The target was a DUF2508 domain-containing protein from Paenibacillus, possibly a single domain of it. Its site was largely helical, with exposed aromatic and aliphatic side chains lying among many acidic ones.

Target sequence: MFFWKNAGRAVEKRTQMQKELEEEQIYLEIEKAKAEWERAVRQFEEAQGEDEIDYAIYVLEAAERKYQIHLKRAKRAGMKKSAVMDRGMSV

Starting minibinder, 89 residues: SFAEELLRALREKVRDDPDMRELVRAIEKALREDAPLDPDPEDPLDQYIAILRAIRKVFRKQRGSSSGSAKLLKKLYRIVRTAYRRMVQ

Predicted complex (target, then binder):
């Protein structure tokens, strides 16, 4: 009885810890994608000449898409939009 | 909507520059034609990205026509980004 109850609580703690680790990973990827997007914005602002500007636009679009992908991940994981948006707002 | 507020800020900043006003009109047209017609009205980021995409689309159409256009589009991009940051902070 006691051993069986402790096994059930161990499973619950592992599942809770796995959820928290997954959410932390998603937050980290959002922060990384935000930083990459901020870098892409600076490169675009500094780019000179049409070829360099065109390249910078592709980089911007990829960074925006990556950021949106991770926000979608957060939504599927049930993370609160306000908490996720706070981490992603500085762009 | 959030997009309308961003576009209003853009129009106000460029009101005294005919060349920039023409670019803004082209951006608004691109936004109507190519963006999804119903971005999530409660998602400011989706609307902001749609406007940025419209700006870049106008720039690509004008590629090779004038180097001054690139500088104006960069200014428009910065104006929209600054307005977005102010509105979501």
């Amino acid at each position: 009885m006691f051993f069986w109850k402790n096994a059930g609580r161990a499973v619950e703690k592992r599942t809770q810890m796995q959820k928290e680790l997954e959410e932390e990973q998603i937050y980290l990827e959002i922060e990384k994608a935000k930083a990459e997007w901020e870098r892409a914005v600076r490169q675009f602002e500094e780019a000179q000449g049409e070829d360099e500007i065109d390249y910078a636009i592709y980089v911007l679009e990829a960074a925006e898409r990556k950021y949106q992908i991770h926000l979608k991940r957060a939504k599927r994981a049930g993370m609160k939009k306000s908490a996720v948006m706070d981490r992603g707002m500085s762009v | 909507s959030f997009a309308e507020e961003l576009l209003r800020a853009l129009r106000e900043k460029v009101r005294d520059d005919p060349d920039m006003r023409e670019l803004v009109r082209a951006i608004e047209k691109a936004l109507r034609e190519d963006a999804p017609l119903d971005p999530d009205p409660e998602d400011p980021l989706d609307q902001y990205i749609a406007i940025l995409r419209a700006i870049r689309k106008v720039f690509r159409k004008q590629r090779g026509s004038s180097s001054g256009s690139a500088k104006l589009l960069k200014k428009l991009y910065r104006i929209v980004r600054t307005a977005y940051r102010r509105m979501v902070q």

All structures and outcomes here came from computed predictions of the interface, and no affinity was measured.

In the starting model, binder helix 3 ran along the site, with Leu45, Tyr48 and Ile49 against target Trp37, and Phe59 against target Ile53 and Ile57. Binder Arg56, Arg60 and the loop residue Arg63 formed salt bridges, while Lys74, Tyr77 and Arg78 of helix 4 covered the area around target Phe44 and Glu45. This design served as the first lead, and each mutant was made from the current lead and compared with it.

R60K/K74G was predicted to be severely damaging. In the lead, binder Arg60 paired with target Asp54 and Glu61, and binder Lys74 hydrogen-bonded to the target backbone at Phe44, Glu45 and Ala47. Glycine has no side chain to make those bonds, but the mutant could not be placed reliably, so the cause remained uncertain.

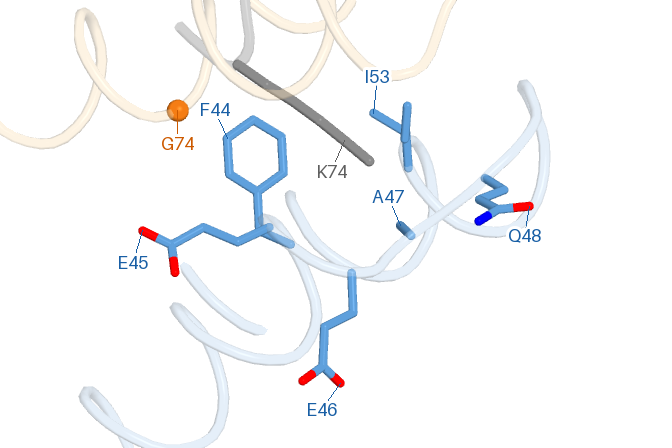
K74G, with the old residue in gray, the new in orange, and target Phe44, Glu45, Ala47 and Ile53 in blue. The close-ups each come from a single predicted structure, whose polar contacts are dashed; only those that persist from model to model count as bonds in the text.

With I49R/R60K, predicted affinity fell sharply. Binder Ile49 had rested against target Trp37 and Gln68. A charged arginine may have suited that spot poorly, although no dependable complex emerged and the second change could also have contributed.

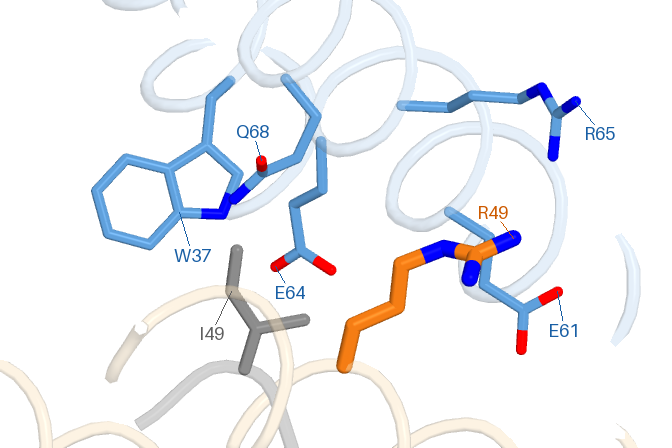
I49R near target Trp37, Glu64 and Gln68.

L45I/I49A was expected to reduce affinity. Both original binder residues touched target Trp37, and Leu45 also met target Tyr67. Reshaping one and shortening the other probably left less nonpolar surface against these rings, though the mutant's placement was uncertain.

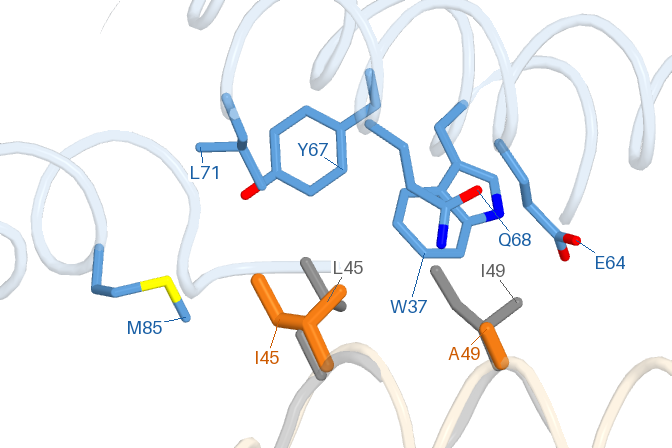
L45I/I49A laid onto the earlier design's pose, with target Trp37, Tyr67 and Gln68.

R56F/K71R was predicted to bind much more tightly. Binder Arg56 had touched target Ile57 and paired with Glu61 and Glu64. Phenylalanine gave up those salt bridges and settled among target Phe44, Ile57, Leu60 and Glu61. Binder position 71 made no lasting target contact before or after, so covering this mostly hydrophobic patch was the likelier source of the gain, though neither change was tested alone. This mutant became the current lead.

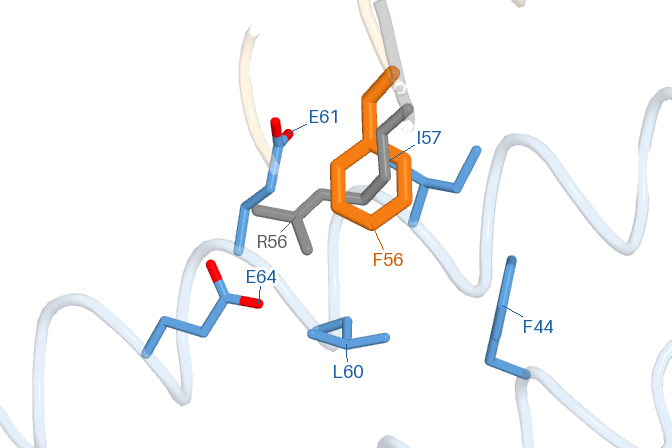
R56F among target Phe44, Ile57, Leu60, Glu61 and Glu64.

For A3E/Y48F, predicted affinity fell steeply. Binder position 3, in helix 1, stayed out of the interface, while Phe48 kept target Trp37 and added Val91. New salt bridges appeared elsewhere, but binder Ile49, Phe56 and Tyr77 lost target Gln68, Glu61 and Leu60, respectively. The contacts did not readily explain so large a fall.

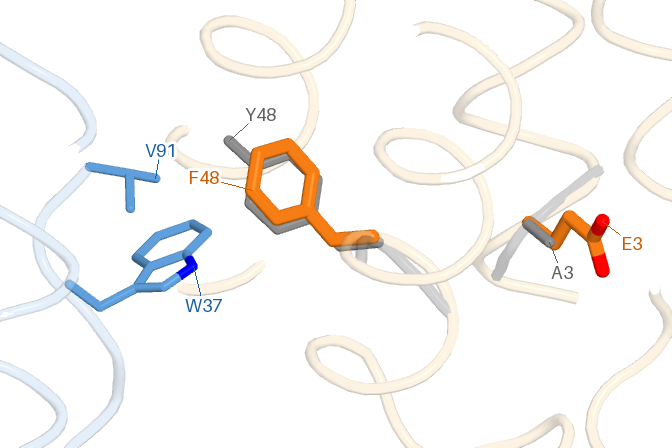
A3E/Y48F, with the old binder laid onto the new pose and target Trp37 and Val91 drawn.

I49L/L73A was expected to reduce affinity greatly. Binder Leu49 kept only target Glu64, where isoleucine had also reached Trp37 and Gln68, suggesting that shape mattered as well as hydrophobicity. Binder Leu73 had no persistent target contact, but trimming it may have loosened the binder's own packing.

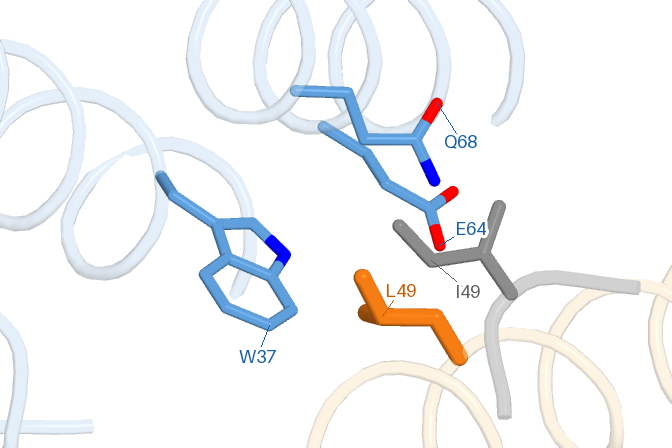
I49L beside target Trp37, Glu64 and Gln68.

F56L/R60H was predicted to be tolerated, with affinity about unchanged. Binder Leu56 touched the same target residues as phenylalanine. Binder His60 gave up the salt bridges to target Asp54 and Glu61, but hydrogen-bonded to Glu61 and stayed against Ile57 and Tyr58. Those salt bridges therefore seemed dispensable in this setting. Neither change was carried forward.

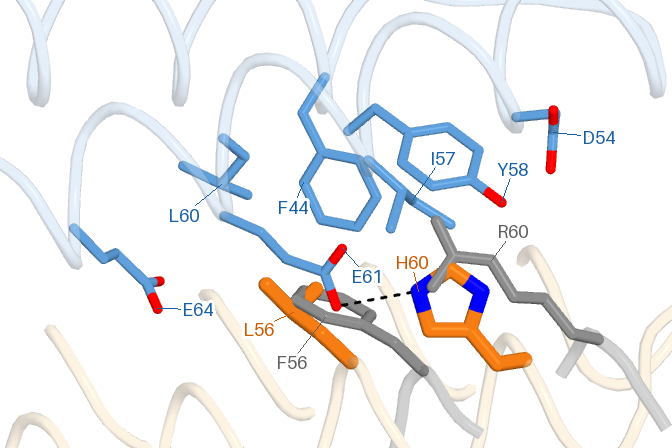
F56L/R60H with target Phe44, Asp54, Ile57, Tyr58, Leu60 and Glu61.

R60K/Y77K was predicted to bind far more weakly. Binder Tyr77 had covered target Val41, Phe44 and Leu60, a nonpolar surface that would offer little to a lysine's charge. The model gave no trustworthy arrangement, and the two changes could not be separated.

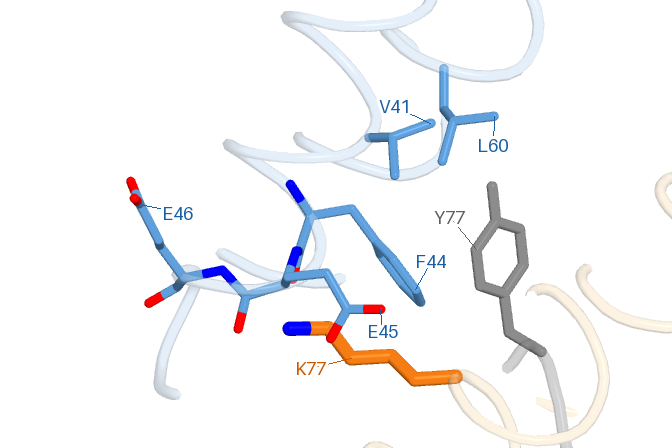
Y77K laid onto the earlier design's pose, with target Val41, Phe44 and Leu60.

Predicted affinity fell heavily with R60K/K74W. Binder Lys60 kept target Ile57 and Glu61 but lost Asp54 and Tyr58. Binder Trp74 still lay against target Phe44 and Glu45, without lysine's hydrogen bonds to the backbone, and the binder shifted. Bulk may have been a poor substitute for those bonds.

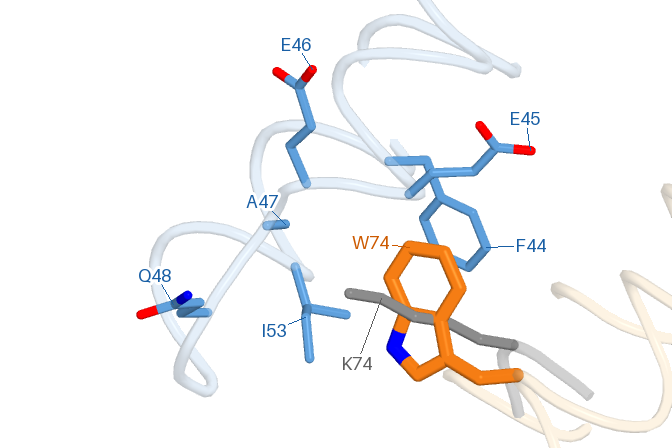
K74W next to target Phe44, Glu45 and Ala47.

I49T/R81L was predicted to be damaging. The smaller, more polar binder Thr49 lost target Trp37 and Gln68 and only grazed Glu64. Binder position 81, in helix 4, made marginal contact either way, which pointed tentatively to the loss of Ile49.

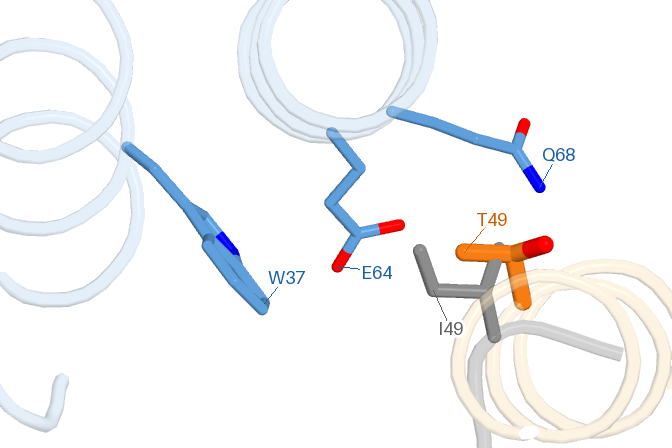
I49T with target Trp37, Glu64 and Gln68.

A70E/R85L was expected to reduce affinity markedly. In binder helix 4, Ala70 had only brushed target Ile53, whereas Glu70 met Gly49 and Ile53 and bonded to the Glu50 backbone. Binder Gly64 lost its bond to target Glu50, and position 85 lost target Val91. Bringing a carboxylate to an acidic region may have cost more than the new contacts returned.

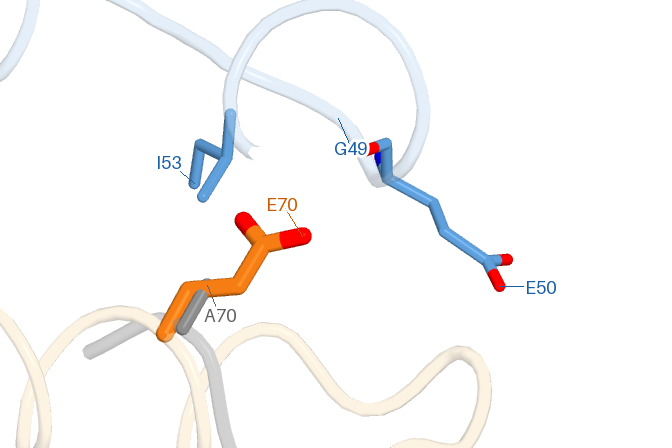
A70E near target Gly49, Glu50 and Ile53.

F56H/R60K was predicted to be strongly damaging. Binder His56 hydrogen-bonded to target Glu61 and kept Ile57 and Leu60 but lost Phe44, while binder Lys60 retained only the salt bridge to Glu61. A polar ring plausibly suited the hydrophobic patch less well, although every mutant containing R60K had fared badly.

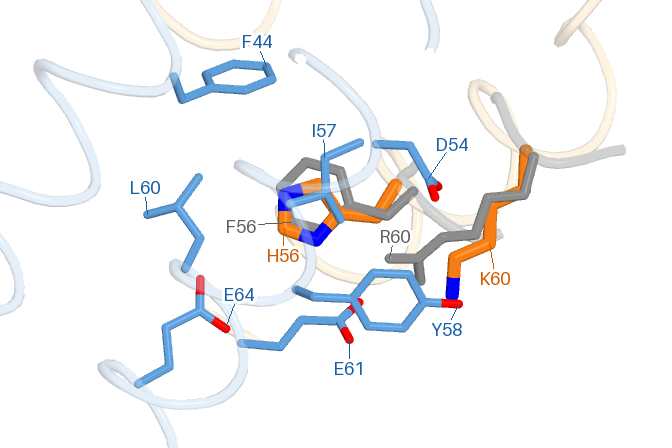
F56H/R60K with target Phe44, Asp54, Ile57, Leu60 and Glu61.

K74A/R85N was predicted to bind much more weakly. Binder Ala74 touched target Phe44 without lysine's backbone bonds, and binder position 85 moved from target Val91 to Met85. The binder changed position, taking its Leu45 and Tyr48 off target Trp37. Losing an anchor in helix 4 may thus have disturbed distant contacts.

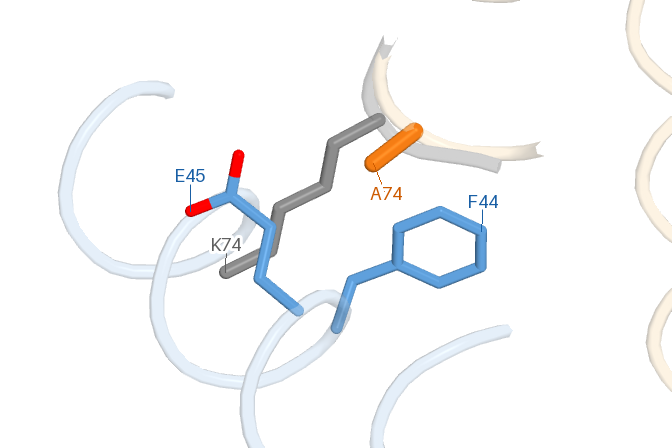
K74A, with the old binder laid onto the new pose beside target Phe44 and Glu45.

With R78K/R85Y, predicted affinity fell. Binder Arg78 had formed a salt bridge with target Glu45, and Arg85 had touched target Val91. Neither replacement held a stable contact, and new salt bridges elsewhere in the shifted complex apparently did not compensate. Keeping the positive charge at position 78 had not preserved its pairing.

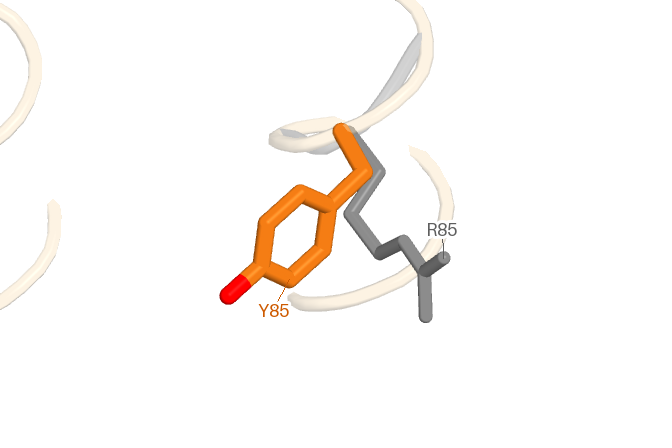
R85Y, with the old binder laid onto the new pose and no target residue near enough to draw.

L45W/Y77V left predicted affinity essentially level. Binder Trp45 kept target Trp37 and Tyr67 and added Lys34 and Glu38, while binder Val77 kept target Phe44 but lost Val41 and Leu60. Gains and losses may have balanced as the binder shifted. The current lead was retained.

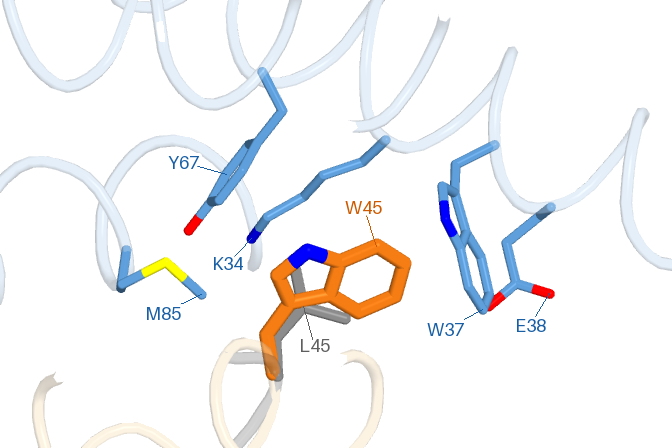
L45W, with the old binder laid onto the new pose by target Lys34, Trp37, Glu38 and Tyr67.

G64Y/Y77I was predicted to be highly damaging. Binder Gly64, in a loop, had made a backbone hydrogen bond to target Glu50, and the mutant yielded no reliable complex. Since valine had been tolerated at position 77 in another pairing, a loop shape that needed glycine was a plausible but unproven explanation.

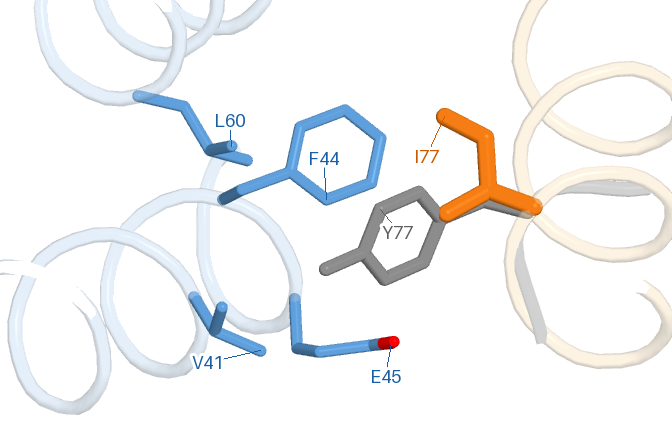
Y77I laid onto the earlier design's pose, with target Val41, Phe44 and Leu60.

L73M/R81W was expected to reduce affinity. Binder Met73 gained contact with target Phe44, and binder Trp81 reached target Trp37, but binder Leu45 and Ile49 both came off that ring. The new tryptophan may have competed with helix 3 for the same surface.

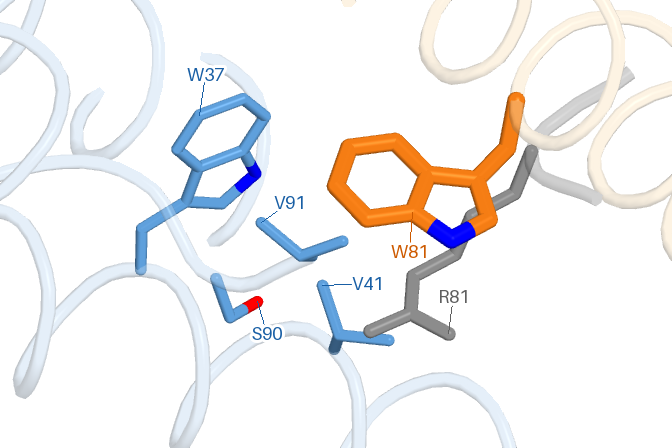
R81W with target Trp37, Val41, Ser90 and Val91.

For F56I/R63K, predicted affinity fell a long way. Binder Arg63 had lain against target Glu50 and paired with Asp54. Lysine may have reproduced that poorly, or β-branched isoleucine may have fitted position 56 less well than phenylalanine or leucine. The modelled placement was too uncertain to tell.

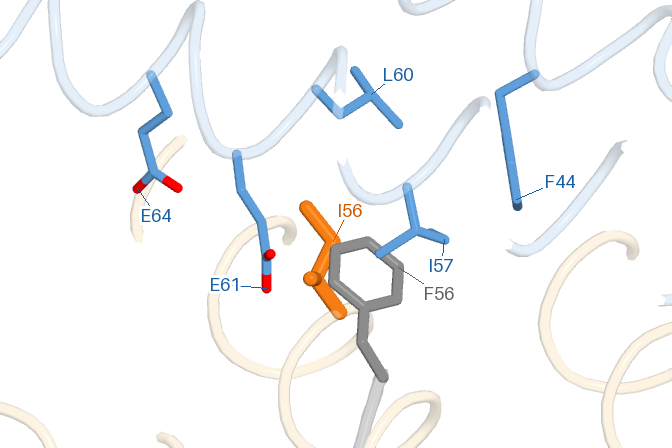
F56I among target Phe44, Ile57, Leu60 and Glu61.

L52N/K74Q was expected to enhance affinity. In binder helix 3, Leu52 had scarcely reached target Glu64, whereas Asn52 hydrogen-bonded to it. Binder Gln74 bonded to the target backbone at Phe44 and Ala47, where lysine had used Glu45 and Ala47, and lay against Phe44 and Ile53. Both amides appeared well matched to their partners, though neither could be credited alone. This mutant became the current lead.

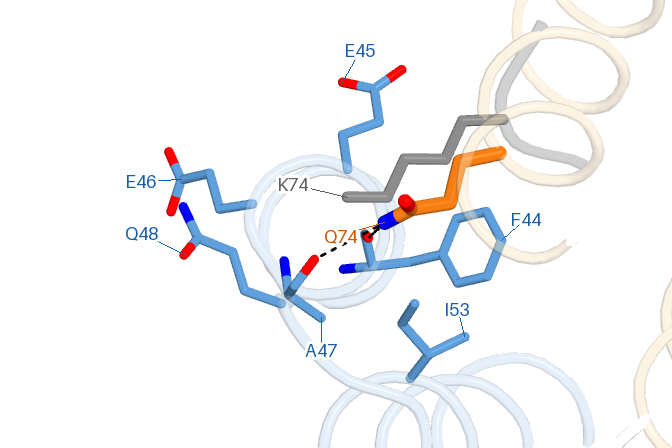
K74Q beside target Phe44, Glu45, Ala47 and Ile53.

The best design overall carried L52N/R56F/K71R/K74Q. It had a confidently modelled interface and was predicted to bind far more tightly than the start.

Final sequence: SFAEELLRALREKVRDDPDMRELVRAIEKALREDAPLDPDPEDPLDQYIAINRAIFKVFRKQRGSSSGSARLLQKLYRIVRTAYRRMVQ

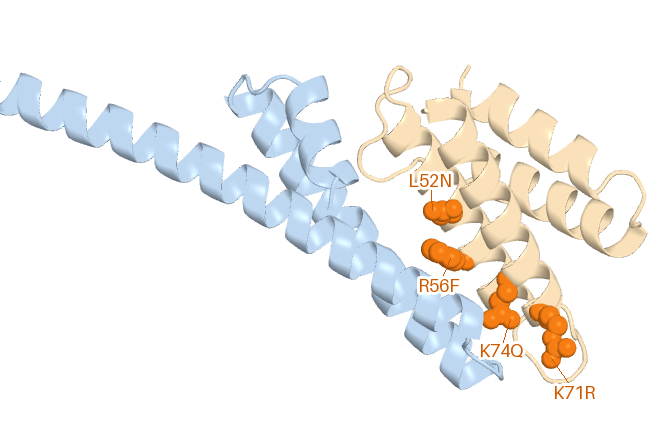
The whole final complex, with the target pale blue, the binder pale orange and side chains that differ from the start as orange spheres.

The predictions favored a hydrophobic side chain at binder position 56, phenylalanine or possibly leucine, over target Ile57 and Leu60. Around target Trp37 they favored isoleucine at binder position 49, alongside Tyr48 and a large nonpolar residue at 45. Binder Phe59 and Tyr77 covered the nonpolar surface near target Ile53 and Phe44. Among polar contacts, they favored a long, slender hydrogen-bond donor at binder position 74 for the target backbone near Phe44 and Ala47, with glutamine doing best when accompanied by Asn52 facing target Glu64. Binder arginines at 60, 63 and 78 met the target's acidic residues, although histidine was tolerated at 60.

The predictions disfavored mutants that exchanged those arginines for lysine, replaced binder Ile49, Gly64, Arg81 or Arg85, lost the backbone bonds from position 74, or put an acid near target Glu50. Because all changes came in pairs, each of these single-position preferences remained an inference.